Designing a minibinder against the penicillinase repressor

The target, a penicillinase repressor from Eubacteriales: MEAKYNLSSQEYEIMSILWKENREMTLAEIADLLWDAGFEISIGTVKTYLQRIVKKGALIAPKHGHKLMYMPSSSEEAFAQKWTQDFLNKSFRGSLKAFICTLTGNHDLSEEEKKMLRNLYDDK

The starting binder, 68 residues long: DLFKSVVKIVKEFLKLIKQGVSPDEAYKIVKERLKKQKNVSSELIALGIGILLLLAKPFEKIEEKKNQ

Computed backbone of the complex, before any changes:
């Protein structure tokens, strides 16, 4: 899976905070939020993390005049849906149905769990 | 292995559905559990969320039929 959003665990935690805020924020605002959330890292270190996330495509940094603002490039759900579609495309021809069939045929799912999944799509 | 991890996430979701939790609430519960787990990759978190979103919609339609 080629991951253009190949975020580290720390970067994902930062994005989780930014996704909850759902607005443009300055570096200073982000640094305050991360400090209050328990990261306790310097504003310079925060800037380094944000620049890495921007380079990876999960964050954008539009300018308002000379002021640099940061915001997520998409919602967390949209980010996750893109990852999931890529996963399905690589191994299941983009088909959730094919994925569900694989789950029901070859896993540590109980027969009840398999039946629940089959009933969603009326597929064998 | 990523596929086995996804199976565990799906099992948690199905357990909540069986207990009568709404699909939307089951999604929220499992999402928060996944994000709080130690040593979970960002790839797994994103994939887990995406799979749960895809599953929640079909179960939501079944709940609507049951309530009509």
């Amino acid at each position: 899976m080629e991951a253009k959003y190949n975020l580290s665990s720390q970067e994902y935690e930062i994005m989780s905070i930014l996704w909850k805020e759902n607005r443009e924020m300055t570096l200073a605002e982000i640094a305050d939020l991360l400090w209050d959330a328990g990261f306790e890292i310097s504003i310079g270190t925060v800037k380094t993390y944000l620049q890495r996330i921007v380079k990876k495509g999960a964050l954008i940094a539009p300018k308002h005049g000379h002021k640099l603002m940061y915001m997520p490039s998409s919602s967390e759900e949209a980010f996750a849906q893109k990852w999931t579609q890529d996963f399905l495309n690589k191994s299941f021809r983009g088909s959730l149905k094919a994925f569900i069939c694989t789950l029901t045929g070859n896993h540590d799912l109980s027969e009840e769990e398999k039946k629940m999944l089959r009933n969603l799509y009326d597929d064998k | 292995d990523l596929f086995k991890s996804v199976v565990k996430i799906v099992k948690e979701f199905l357990k909540l559905i069986k207990q009568g939790v709404s699909p939307d609430e089951a999604y929220k519960i499992v999402k928060e559990r996944l994000k709080k787990q130690k040593n979970v990759s960002s790839e797994l978190i994103a994939l887990g969320i995406g799979i749960l979103l895809l599953l929640a919609k079909p179960f939501e339609k079944i709940e609507e039929k049951k309530n009509q």

The site is mostly helical. Binder helix 1 lies along the target from F99 to L117, and helix 2 faces the target's acidic E76 and E77. Helix 3 runs from the target's Y12, past W83 and T84, to L120. All structures and binding outcomes here are computed estimates, and none has been measured. Each candidate is made from the running best, initially the starting binder, and compared with it.

1. What do K31F and S42M do, when binder K31 forms salt bridges with target E76 and E77, and S42 touches target Y12 and hydrogen-bonds to L7's backbone? Predicted binding is reduced. M42 spreads over target N6, L7, Y12 and F79, while F31 rests on E76. The added packing probably cannot repay the lost salt bridges and hydrogen bond.

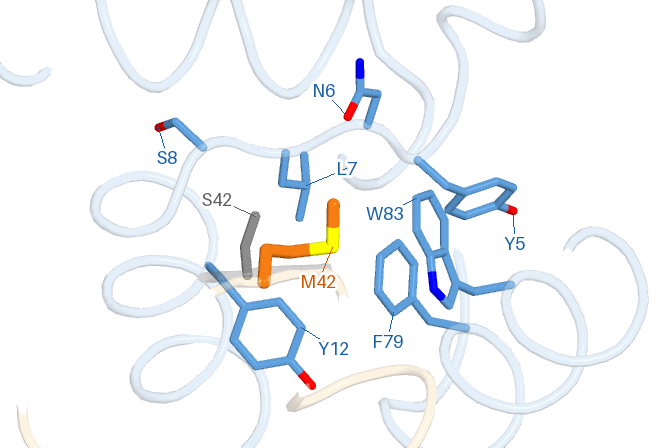
S42M near target N6, L7, Y12 and F79, with the old side chain gray, the new one orange and target residues blue. The close-ups each come from a single predicted structure, whose polar contacts are dashed; only those that persist from model to model count as bonds in the text.

2. How do A46H and I49R fare in helix 3, where A46 meets target F79 and W83, and I49 meets target E76 and A80? Predicted affinity falls. H46 hydrogen-bonds to target L7's backbone and R49 pairs with E76, but binder Y27 and K31 lose their links to target E77. The larger polar side chains may unsettle their neighbors.

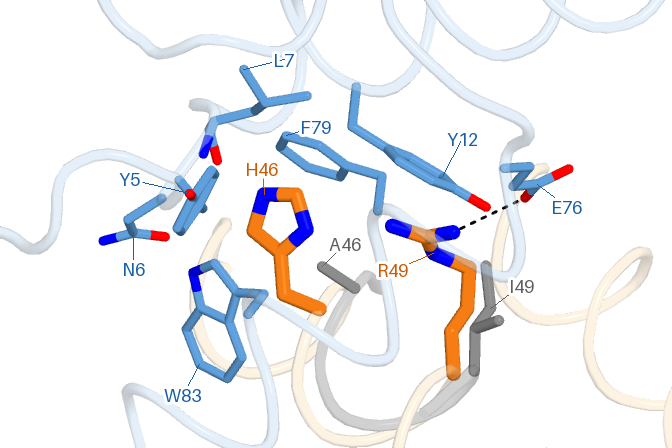
A46H and I49R beside target L7, Y12, E76 and W83.

3. Binder Y27 hydrogen-bonds to target E77, G50 grazes target A80 and T84, and L53 lies against target E77 and Q81. What follows from Y27K, G50V and L53I? Together they are expected to hurt. V50 gains packing, but K27 has no lasting contact, I53 loses Q81, and helix 1 sheds some contacts. Extra bulk at position 50 may wedge the proteins apart.

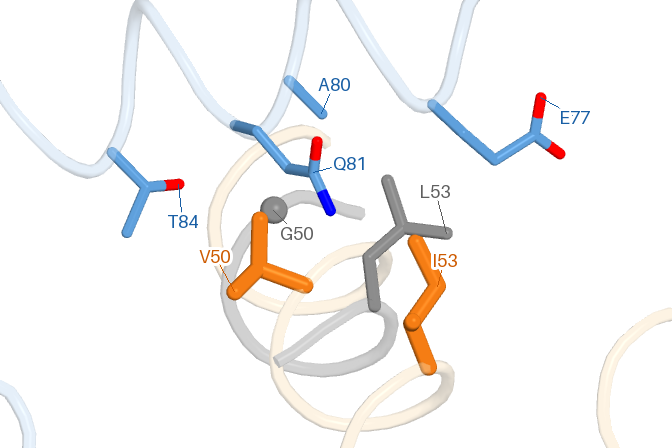
G50V and L53I facing target E77, A80, Q81 and T84.

4. Does I17E matter, given that this helix 1 isoleucine leans on target M116? Predicted binding is essentially unchanged, and I17 stays. The glutamate only brushes M116, suggesting that the original contact contributes little.

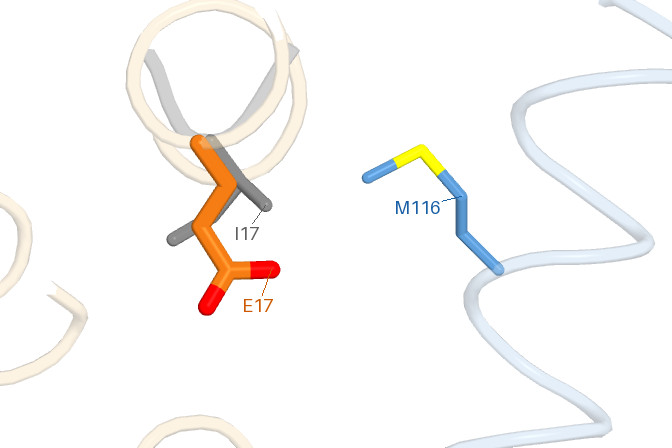
I17E next to target M116.

5. What about A46L, which enlarges the alanine facing target F79 and W83? Predicted binding is improved, and this candidate becomes the running best. L46 keeps those partners and adds target Y12 and A80. Leucine probably fills a largely aromatic hollow that alanine leaves partly empty.

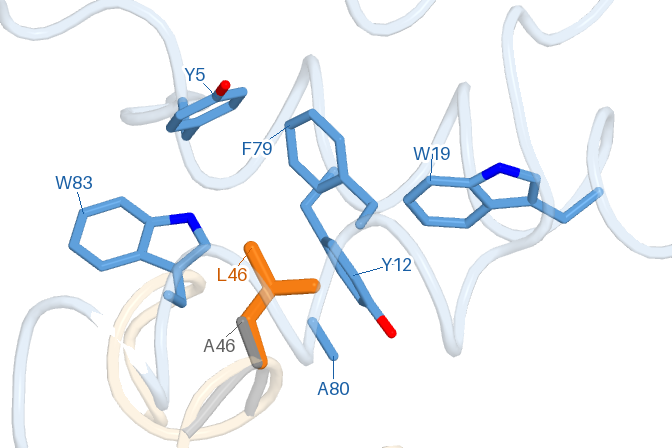
A46L among target Y12, F79, A80 and W83.

6. In helix 3, I49 sits against target E76 and A80, while I62 skims target N119 and L120. What is the effect of I49E and I62K? The pair is expected to hurt. E49 keeps its packing but puts negative charge near target E76 and E77, and K62 finds no stable partner. Repulsion is a likely cause, though neither change is tested alone.

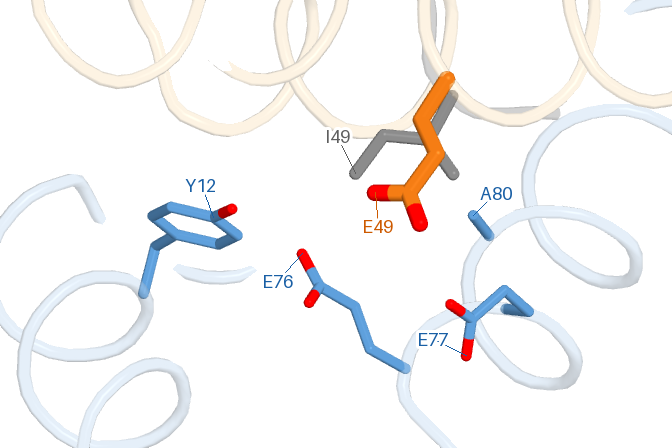
I49E with target Y12, E76, E77 and A80.

7. Does S42T make a difference where the binder's serine touches target Y12 and bonds to L7's backbone? Predicted affinity holds about level, so S42 stays. Threonine keeps the Y12 contact without the hydrogen bond, which suggests that this bond is dispensable.

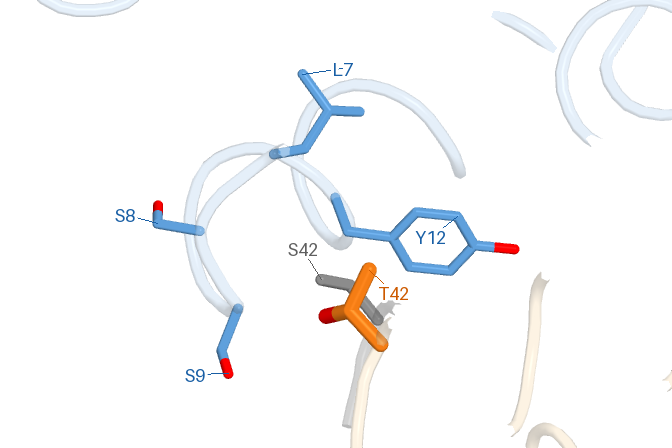
S42T alongside target L7, S8, S9 and Y12.

8. Binder L14 nestles among target E113, M116 and L117. What happens with L14P? Predicted binding is reduced. Proline makes no lasting contact, the binder shifts, and its F3 and V6 come away from target F99. Lacking a backbone amide hydrogen, proline probably distorts helix 1 as well as removing leucine's packing.

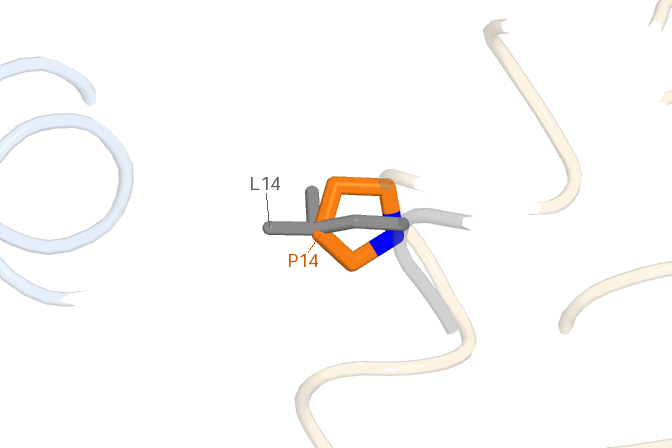
L14P, with the earlier binder laid onto the candidate's pose.

9. How does K18E play out, reversing the charge of a helix 1 lysine that pairs with target E112? Predicted binding is about the same, and K18 is retained. E18 sits near the like charge of E112 but touches target M116. The salt bridge may be worth little, perhaps because water screens it.

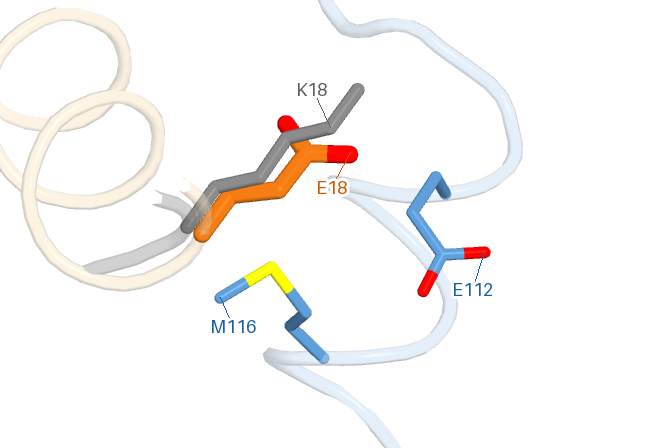
K18E near target E112 and M116.

10. Along helix 3, E43 touches target W83, I51 meets target T84 and F99, and F59 covers target M116 and L120. What comes of E43D, I51E and F59T? Predicted affinity falls sharply. The binder cannot be placed reliably, so its new contacts are unknown. Burying a charge at position 51 is a plausible cause, but the other changes may contribute.

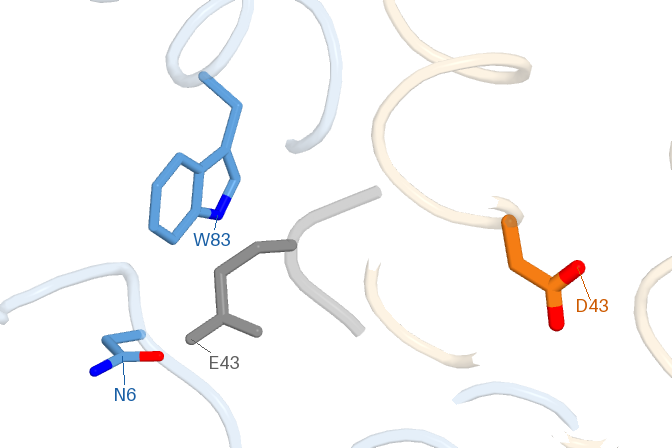
E43D near target N6 and W83, with the candidate laid onto the earlier design's pose.

11. Binder K11 bonds to target D108's backbone and pairs with E113, while F59 rests on target M116 and L120. Where do K11R and F59H lead? Predicted binding is effectively unchanged, and neither is kept. Arginine preserves lysine's polar links, whereas H59 only grazes target D123. The phenylalanine's packing therefore seems nonessential.

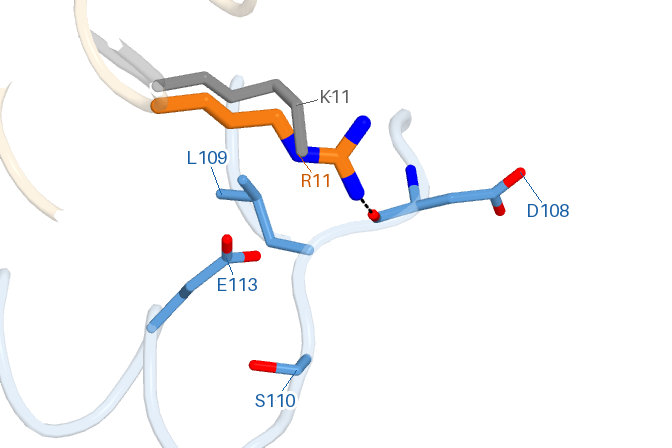
K11R beside target D108, L109 and E113.

12. What do V6T, V40I and L46Y bring, when binder V6 touches target F99, loop residue V40 has no regular partner, and L46 sits among target Y12, F79, A80 and W83? Predicted affinity drops. T6 still meets F99, and I40 remains unengaged. Y46 trades A80 for target L7 and makes a backbone hydrogen bond to target T84. Tyrosine may be too bulky, or threonine too polar, but the contacts do not settle it.

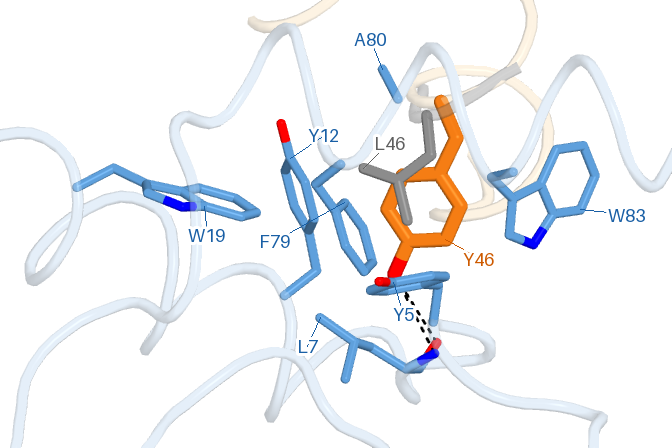
L46Y amid target L7, Y12, F79, A80 and W83.

13. In helix 1, K4 forms a salt bridge with target D108, and in helix 3, L54 touches target L96. How do K4M and L54M compare? Predicted affinity rises, and both join the running best. M4 gives up the salt bridge and, along with binder V7, meets target H107. M54 reaches target T84 and L88 as well as L96. Flexible methionine may fit these surfaces more fully, though neither change can be credited alone.

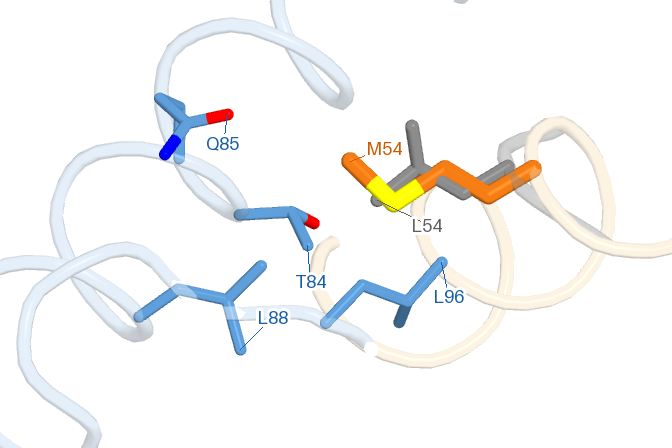
L54M with target T84, Q85, L88 and L96.

14. Binder L2 skims target F87, L47 lies on target W83, T84 and F87, and L53 on target E77 and Q81. What results from L2M, L47M and L53N? Predicted binding is reduced. M2 makes no lasting contact, M47 keeps leucine's partners, and N53 loses Q81. L53I lost Q81 too, so leucine's reach may matter here, although both changes came with others.

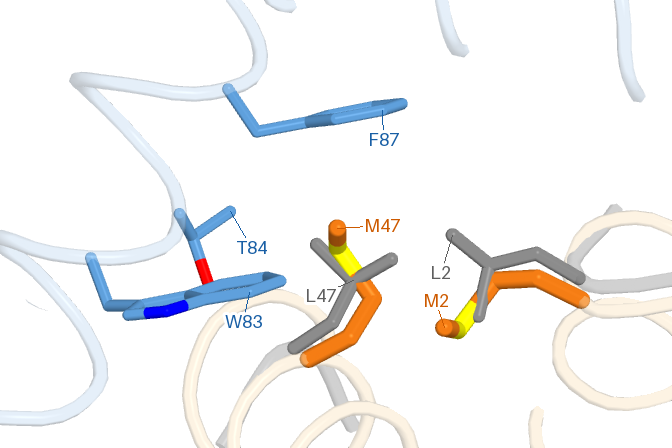
L47M and L2M with target W83, T84 and F87.

15. What does I51N do by itself, replacing the binder isoleucine that meets target T84 and F99? It is expected to hurt greatly. N51 still touches F99 but loses T84. Its amide probably gives up water without finding hydrogen-bond partners, which would also fit the result of the candidate containing I51E.

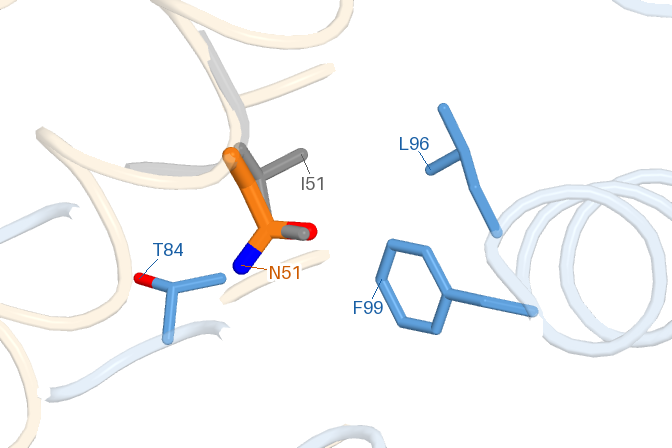
I51N near target T84, L96 and F99.

16. Binder V7 contacts target L103 and H107, I45 contacts target Y12, and P58 contacts target L120. What happens with V7R, I45L and P58E? Predicted binding is improved, and all three are carried forward. R7 hydrogen-bonds to L103's backbone and lies against target L109, while L45 and E58 keep their predecessors' partners. The new bond may help, as may removing a proline from helix 3, but their shares cannot be separated.

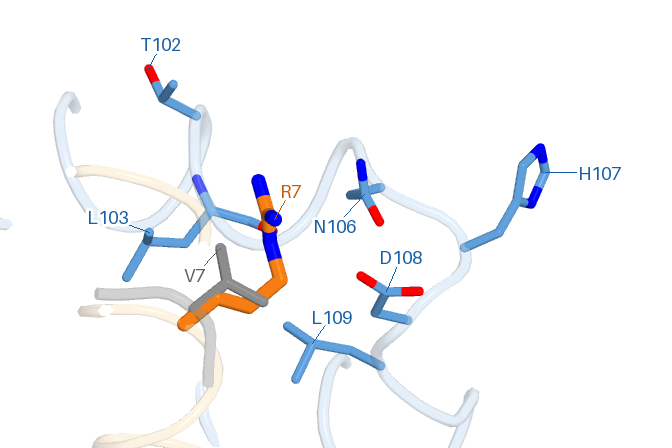
V7R beside target L103, H107 and L109.

The best design overall carries K4M, V7R, I45L, A46L, L54M and P58E, and its predicted binding is greatly improved over the start.

Its sequence: DLFMSVRKIVKEFLKLIKQGVSPDEAYKIVKERLKKQKNVSSELLLLGIGILLMLAKEFEKIEEKKNQ

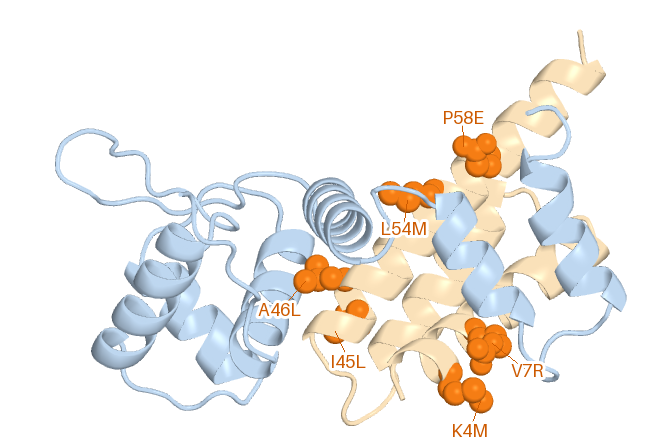
The whole final complex, with the target pale blue, the binder pale orange and side chains that differ from the start as orange spheres.

The predictions favor a nonpolar face on binder helix 3. The clearest evidence comes from single changes: leucine at 46 among the target's Y12, F79 and W83, and isoleucine at 51 against its T84 and F99. In helix 1, L14 covers the target's M116 and L117, though it is compared only with proline. Grouped changes give more tentative support to methionines at 4 and 54, leucine at 53, and arginine at 7 together with L45 and E58.

Around this core, the predictions favor keeping binder Y27 and K31 opposite the target's E76 and E77, while binder positions 17, 18 and 59 appear more forgiving, and 11 and 42 accept similar residues. They argue against a polar side chain at 51 or proline at 14 and, less certainly, against either charge at 49, extra bulk at 50, and histidine or tyrosine at 46.